Variants of a minibinder against a Streptomyces urease accessory protein

The target is a urease accessory protein from Streptomyces, or possibly one domain of it.

Target sequence: MDQTVSGPVVRLDHPMGIVEVSGSGLPPVRIVRSPGTEPHPHIPVGTRDRALLTLTVDGAPARIAPGRGRLLRGSYRVDAFAGSTRYRLVPCSLDSSRFLRDGVPLGTFTSEGDGHVGSDGLTDAGAQPRDIAVGTALAAAFGTGGQPWWATALDAVAELIP

Starting binder sequence: DAVATFKAFLDFFERMLRADLAEAAGDPLADPGEVEAERREQTAFLASLRRRYERFRREEEARRRRQ

Modelled complex:
């Protein structure tokens, strides 16, 4: 009994640094971390270093440019450039990130970095299959939301602040 | 040493904030209003942490002199 799966299918392999998005009517999107690099334990694809990442969209090379991930929400953005289209995924709440195409909002994604990716507002904003596949891949590879990993370390030091 | 640990975190926080602001200044896609609002918020937070650090450091120095 064959039923078309209506949503994106995500494969996340943290040790190997691979994120793949596919689905009926979606172009395949792939993000890969360079072999031989140690994965950062709190980044699903394992790094934010753009020199160590490759992005392909429907088999064509594309450029990916993550922010460094420091204090400001903008530093946790991920930019992707596929053809003439510029995408940005940037945190907008503790657990979600807004997704833009050429500066125009297309909705939000939610991902805890475990391979499950939720979305909201994409259809109403007119997102196309390519937009959905790219946004899903970015959300899966980097997670969403504004809680940086160093915040746990700061909480541990809070015991020292009177 | 708690004083040294606290200072190290303040220095780290300031370094990261400065780096983020420099990066945002060069980002044509950044919303200047959002960046400025975050700058104000984080700078104020860092200033408040510095005041707490200075008070904590002085109290620890005084406590150690009494021992």
């Amino acid at each position: 009994m064959d039923q078309t799966v209506s949503g994106p299918v995500v494969r996340l392999d943290h040790p190997m640094g691979i994120v793949e998005v596919s689905g009926s009517g979606l172009p395949p999107v792939r993000i890969v971390r360079s072999p031989g690099t140690e994965p950062h334990p709190h980044i699903p694809v394992g790094t934010r270093d753009r020199a160590l990442l490759t992005l392909t969209v429907d088999g064509a090379p594309a450029r990916i440019a993550p922010g460094r991930g420091r204090l400001l929400r903008g530093s946790y953005r991920v930019d992707a450039f596929a053809g003439s289209t510029r995408y940005r995924l940037v945190p907008c709440s503790l657990d979600s990130s807004r997704f833009l195409r050429d500066g125009v909002p297309l909705g939000t994604f939610t991902s805890e970095g475990d391979g499950h990716v939720g979305s909201d507002g994409l259809t109403d904003a007119g997102a196309q299959p390519r937009d959905i596949a790219v946004g899903t891949a970015l959300a899966a590879a980097f997670g969403t939301g504004g809680q940086p990993w160093w915040a746990t370390a700061l909480d541990a030091v809070a015991e020292l602040i009177p | 040493d708690a004083v040294a640990t606290f200072k190290a975190f303040l220095d780290f926080f300031e370094r990261m904030l400065r780096a983020d602001l420099a990066e945002a200044a060069g980002d044509p896609l950044a919303d200047p209003g959002e960046v400025e609002a975050e700058r104000r918020e984080q700078t104020a937070f860092l200033a408040s942490l510095r005041r707490r650090y200075e008070r904590f450091r002085r109290e620890e120095e005084a406590r150690r002199r009494r021992q």

All structures and changes in binding described here are computed predictions, not laboratory measurements.

1. What happens on mutating binder Leu29 to Arg, in the loop between the binder's two helices? Computed binding goes down sharply. Leu29 rests against Arg86 and Arg88 on a target strand, whereas the variant cannot be placed on the target with confidence. A positive side chain beside these arginines is probably repelled. The starting design remains the running best.

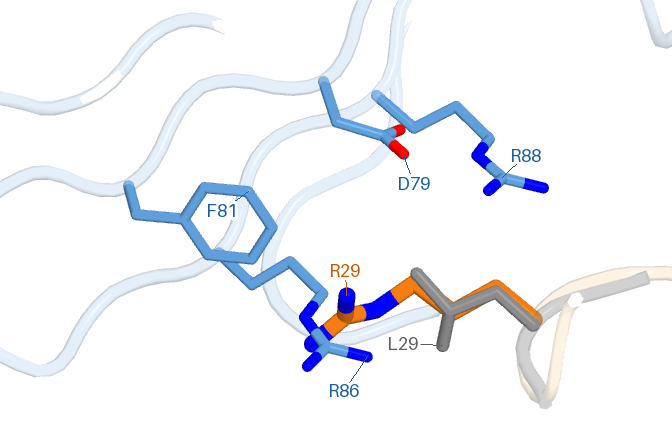
Leu29 to Arg, overlaid on the earlier pose, with the old side chain gray, the new one orange and target Asp79, Phe81, Arg86 and Arg88 blue. In every panel, a dashed line is a polar contact in that particular model; a bond that most other predictions lack is treated as absent in the text.

2. What about binder Phe9 to Met, in the first helix, with Asp27 to Asn in the loop? The pair is predicted to be very harmful. Phe9 lies against helical target residues Ala153 and Val157, and Asp27 forms salt bridges with target Arg77 and Arg88. The variant, which has no reliable pose, gives up both an aromatic ring and a negative charge, and either loss could be responsible.

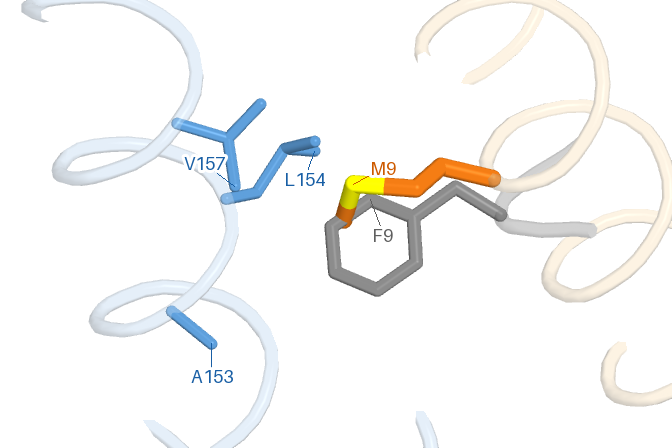
Phe9 to Met, with target Ala153, Leu154 and Val157.

3. How does the binder fare with Leu21 to Asn and Glu23 to Met, both in its first helix? It is predicted to bind far more weakly. In the running best, Leu21 touches target Leu72, while Glu23 pairs with target Arg70 and Arg77. No dependable complex emerges, plausibly because a polar group now faces a leucine and an uncharged one faces the arginines.

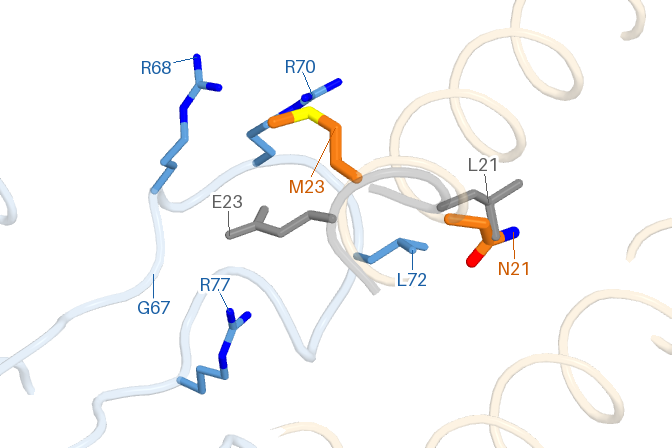
Leu21 to Asn and Glu23 to Met, near target Arg70, Leu72 and Arg77.

4. What comes of Ala19 to Leu in the binder's first helix and Phe45 to Arg in its second? Computed binding goes up, and this variant becomes the running best. Ala19 only grazes target Arg70, but the longer leucine settles against it. Phe45 has no lasting partner, whereas Arg45 meets target Leu154 and forms a salt bridge with Asp155. Elsewhere, binder Arg52 gains a hydrogen bond to the backbone of target Ala158, and binder Thr5 leaves target Leu160. Both mutations add contact, so neither can take sole credit.

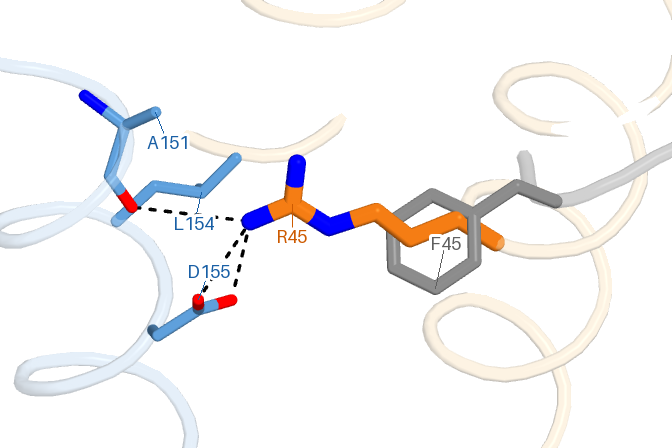
Phe45 to Arg, with target Ala151, Leu154 and Asp155.

5. What if the binder takes Phe9 to Arg, Met16 to Gln and Glu38 to Trp together? This is expected to hurt badly, and the pose becomes uncertain. Beforehand, Phe9 covers target Ala153, Leu154 and Val157, and Met16 touches target Arg70. Glu38, in the second helix, lies against target Leu72 and Arg73 and hydrogen bonds to the latter's backbone. Putting a charge on a hydrophobic patch and losing that bond are both plausible costs.

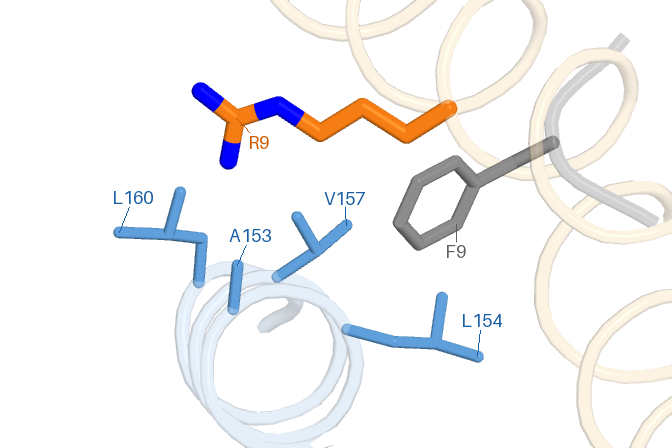
Phe9 to Arg, with target Ala153, Leu154, Val157 and Leu160.

6. What is the effect of Asp31 to Pro in the binder's loop? It is predicted to be harmless but no improvement, so the running best stays. Asp31 merely brushes target Arg98, and proline makes no regular contact, although binder Asp20 loses its packing against target Leu71. This peripheral position seems to tolerate a stiffer, uncharged residue.

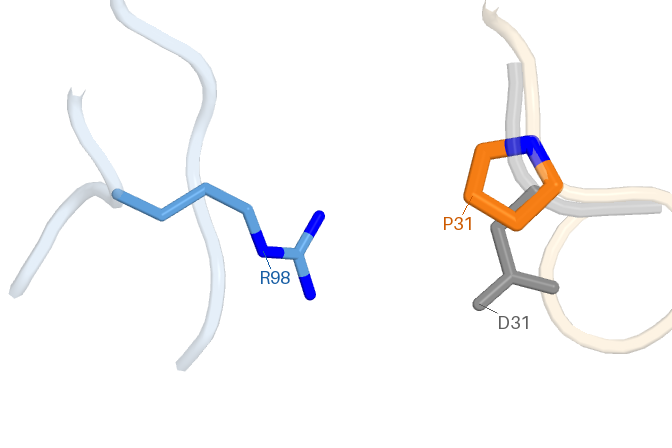
Asp31 to Pro, with target Arg98.

7. How does binder Glu23 to Gln do on its own? Computed binding falls steeply, leaving no trustworthy pose. Glutamine is nearly the same size as glutamate and can still make hydrogen bonds, but it cannot keep the salt bridges to target Arg70 and Arg77. This isolated change suggests that the negative charge itself matters.

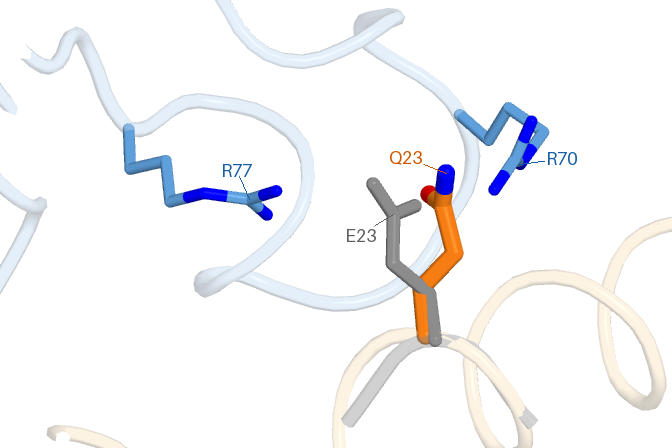
Glu23 to Gln, overlaid on the earlier pose, with target Arg70 and Arg77.

8. What follows from Asp20 to Trp in the binder's first helix and Arg52 to His in its second? The variant is predicted to bind much more weakly, and its placement is unclear. Asp20 nestles into a target loop, forming a salt bridge with Arg70 and hydrogen bonds to the backbone of Leu71 and Leu72. A bulky, neutral tryptophan is unlikely to reproduce that arrangement. Losing the bond from Arg52 to the backbone of target Ala158 may also contribute.

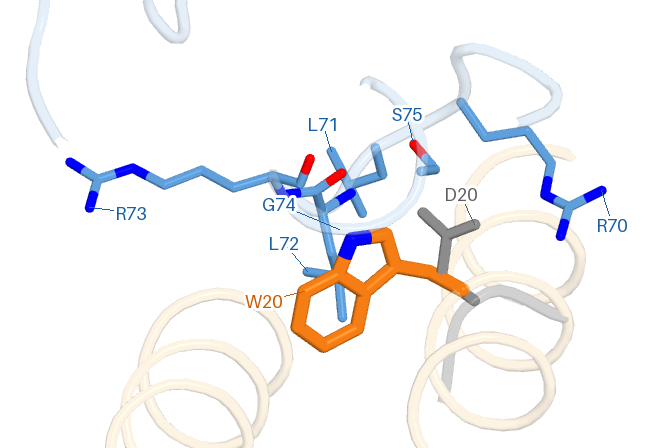
Asp20 to Trp, overlaid on the earlier pose, with target Arg70 through Ser75.

9. And binder Leu17 to His, in the first helix, with Ala30 to Thr in the loop? Together they are predicted to be very harmful. Leu17 sits against target Leu71 and Leu72, which histidine hardly reaches, and binder Leu21 also loses contact with Leu72. Position 30 only skims target Arg88 either way. Contacts gained between binder Thr5 and target Leu160, and between binder Asp27 and target Arg77, do not compensate. Poorer hydrophobic packing around the target leucines is the likeliest explanation.

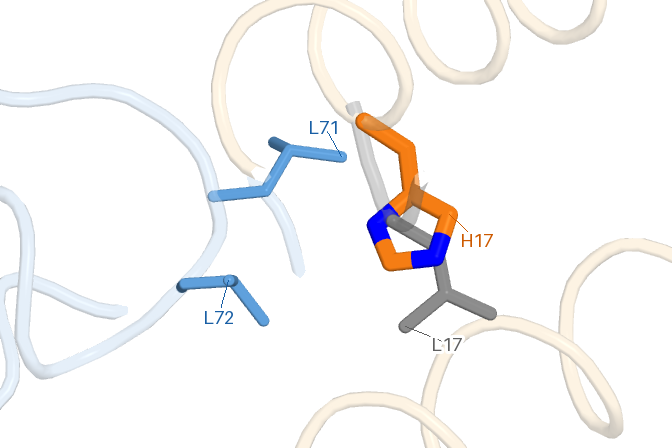
Leu17 to His, with target Leu71 and Leu72.

10. What do the binder mutations Phe6 to Gln, Met16 to Asp and Arg52 to Gly do together? They are expected to help, and all three enter the running best. In the first helix, position 6 shifts from target Ile161 to Leu160, while Asp16 keeps the contact with target Arg70 and adds Leu71. Gly52 gives up the bond to target Ala158, and binder Asp20 no longer packs against Leu71. An acid near Arg70 may be favorable, but no salt bridge from Asp16 appears, and the contacts do not clearly explain the gain.

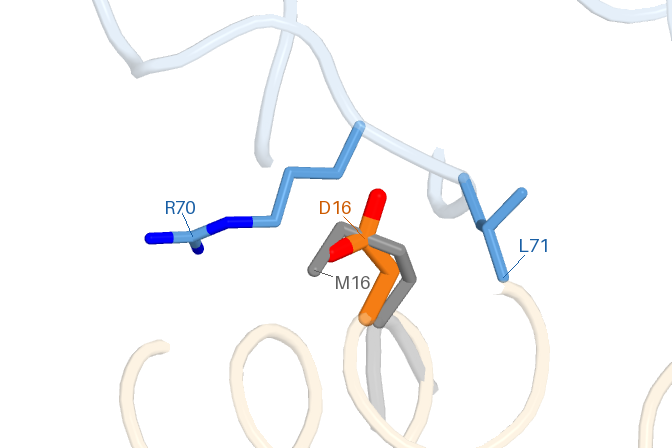
Met16 to Asp, with target Arg70 and Leu71.

11. What does binder Asp20 to Gln do alone? Computed binding goes down a long way, and no convincing complex forms. Glutamine is longer than aspartate and uncharged, so it forfeits the salt bridge to target Arg70 and probably fits less well against the backbone of target Leu71 and Leu72. Being polar is apparently not enough here.

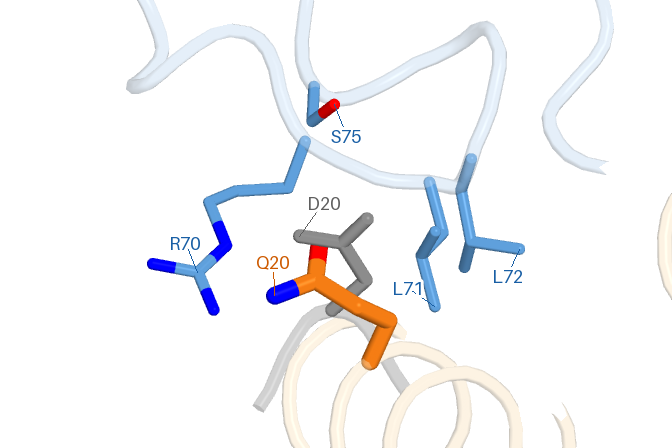
Asp20 to Gln, with target Arg70, Leu71, Leu72 and Ser75.

12. How about binder Asp20 to Tyr, with Phe56 to Leu in the second helix? This pair is expected to hurt greatly, and the pose is unresolved. Phe56 has no persistent target contact in the running best, so suspicion falls on position 20. Like tryptophan and glutamine, tyrosine lacks the compact acidic group that seems to suit the target loop at Arg70.

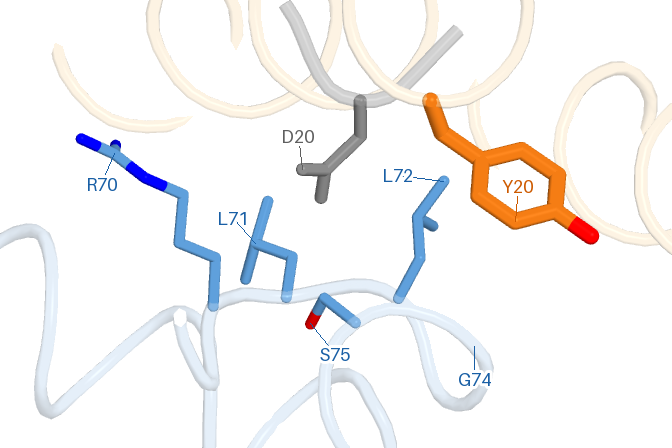
Asp20 to Tyr, with target Arg70, Leu71, Leu72, Gly74 and Ser75.

13. What results from binder Gln6 to Phe, with Glu59 to Ser in the second helix? Computed binding stays about level, and neither mutation is kept. Phe6 trades target Leu160 for Val157 and Ile161, while binder Thr5 picks up Leu160. Position 59 does not engage the target in either form. One set of contacts appears to stand in for another.

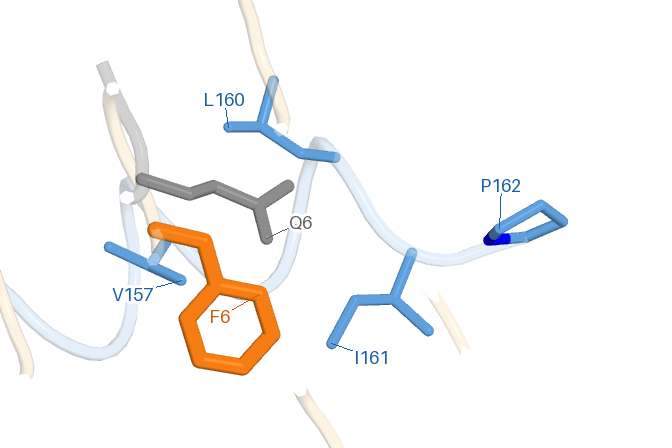
Gln6 to Phe, with target Val157, Leu160, Ile161 and Pro162.

14. What if binder Gln6 to Arg, Phe9 to Val and Leu29 to Glu are combined? The set is predicted to be harmless, with no gain, and the running best is unchanged. Arg6 loses target Leu160, and the smaller Val9 keeps target Val157 but not Ala153. Glu29 forms salt bridges with target Arg86 and Arg88, which may offset those losses. Compared with the earlier arginine at position 29, this suggests that the site accepts a hydrophobic or acidic residue but resists a positive one.

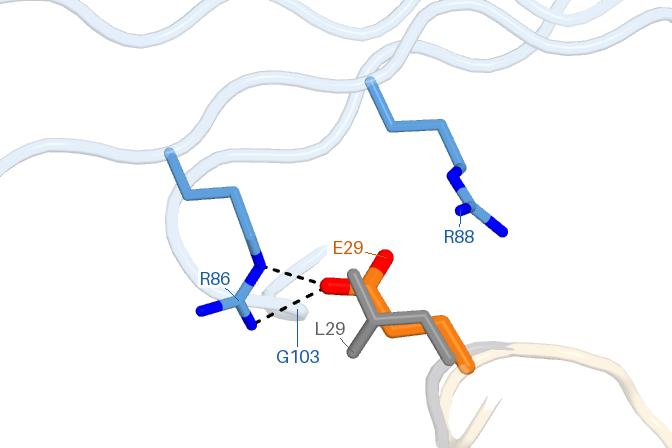
Leu29 to Glu, with target Arg86, Arg88 and Gly103.

15. How does Phe12 to Arg, in the binder's first helix, turn out? The variant is predicted to bind more tightly and becomes the running best. Phe12 has no stable partner, whereas Arg12 lies against target Trp149. Binder Phe9 and Phe13 also gain contact with target Trp150, and binder Asp16 hydrogen bonds to Trp149 while leaving target Leu71. Arginine often stacks well on aromatic rings, and here it may help draw the helix toward both tryptophans.

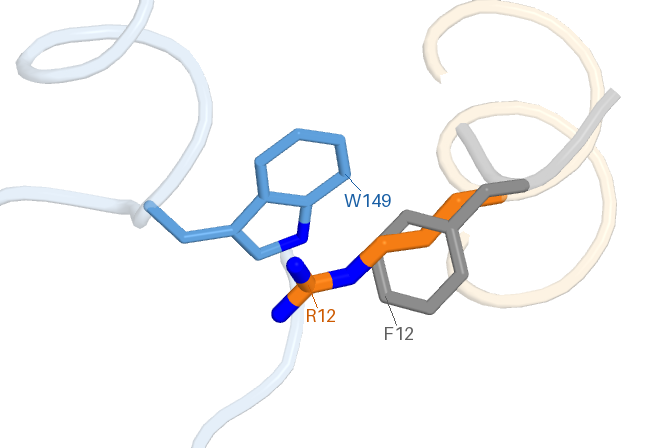
Phe12 to Arg, with target Trp149.

16. What about binder Gln6 to Phe, now with Gln42 to His in the second helix? Predicted binding hardly moves, so the running best stands. Gln6 now hydrogen bonds to target Glu159 and touches Leu160, whereas Phe6 meets target Val157 and Ile161. Position 42 switches from target Leu71 to Trp150. Both positions exchange partners without an evident net benefit.

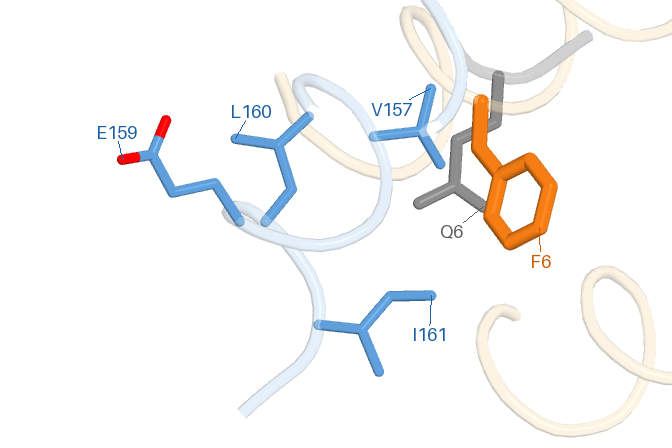
Gln6 to Phe, with target Val157, Glu159, Leu160 and Ile161.

17. What happens with binder Leu19 to Phe? The mutation is expected neither to help nor to hurt, and leucine stays. Both side chains rest against target Arg70, so the larger ring seems to add nothing useful to the surface that leucine already offers.

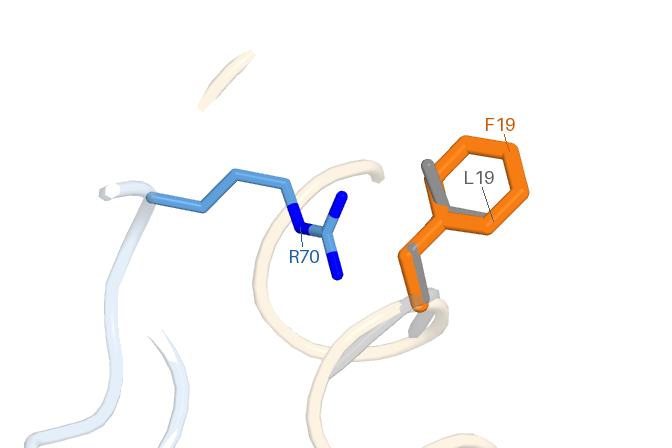
Leu19 to Phe, with target Arg70.

18. What does binder Gln6 to Phe do by itself? Computed binding is about the same, and glutamine is retained. Phe6 again exchanges target Glu159 and Leu160 for Val157 and Ile161. Binder Phe9 and Asp16 lose their contacts with target Trp149, and binder Arg45 leaves target Trp150. The polar and hydrophobic options at position 6 appear roughly equivalent in this design.

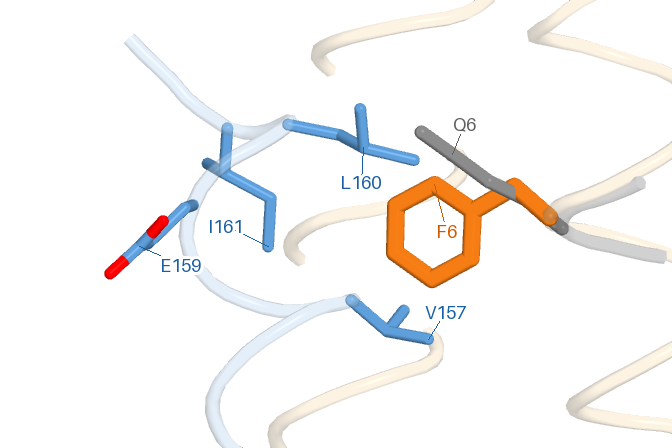
Gln6 to Phe, beside target Val157, Glu159, Leu160 and Ile161.

The best design overall is variant 15, which carries Phe6 to Gln, Phe12 to Arg, Met16 to Asp, Ala19 to Leu, Phe45 to Arg and Arg52 to Gly. It is predicted to bind far more tightly than the start, with a confidently modelled interface.

Its sequence is: DAVATQKAFLDRFERDLRLDLAEAAGDPLADPGEVEAERREQTARLASLRRGYERFRREEEARRRRQ

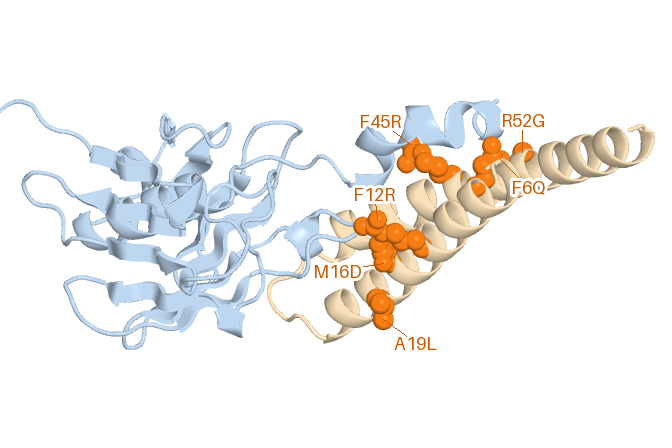
The whole final complex, with the target pale blue, the binder pale orange and side chains that differ from the start as orange spheres.

The predictions favor acidic binder residues facing the target's arginines. The clearest cases are Asp20, which engages target Arg70 and the adjoining backbone, and Glu23, which bridges target Arg70 and Arg77. Binder Asp27 and Glu34 extend the pattern to target Arg88 and Arg98, and Glu38 bonds to the backbone of target Arg73, though none is tested alone.

They also favor hydrophobic cover for target Leu71 and Leu72, supplied by binder Phe13, Leu17 and Leu21, and leucine or phenylalanine at binder position 19 against target Arg70. On the target's helical patch of Trp149, Trp150, Ala153 and Val157, binder Phe9 provides packing, and arginine is preferred to phenylalanine at position 12. Binder Arg45 also reaches this patch, though its predicted benefit is seen only together with Leu19.

Binder positions 6, 31, 42 and 59 appear more tolerant. The changes to avoid, on these predictions, are a larger neutral residue at 20, loss of the charge at 23, a positive charge at 29 and, less certainly, polar replacements for Leu17 and Leu21 or a charge at 9.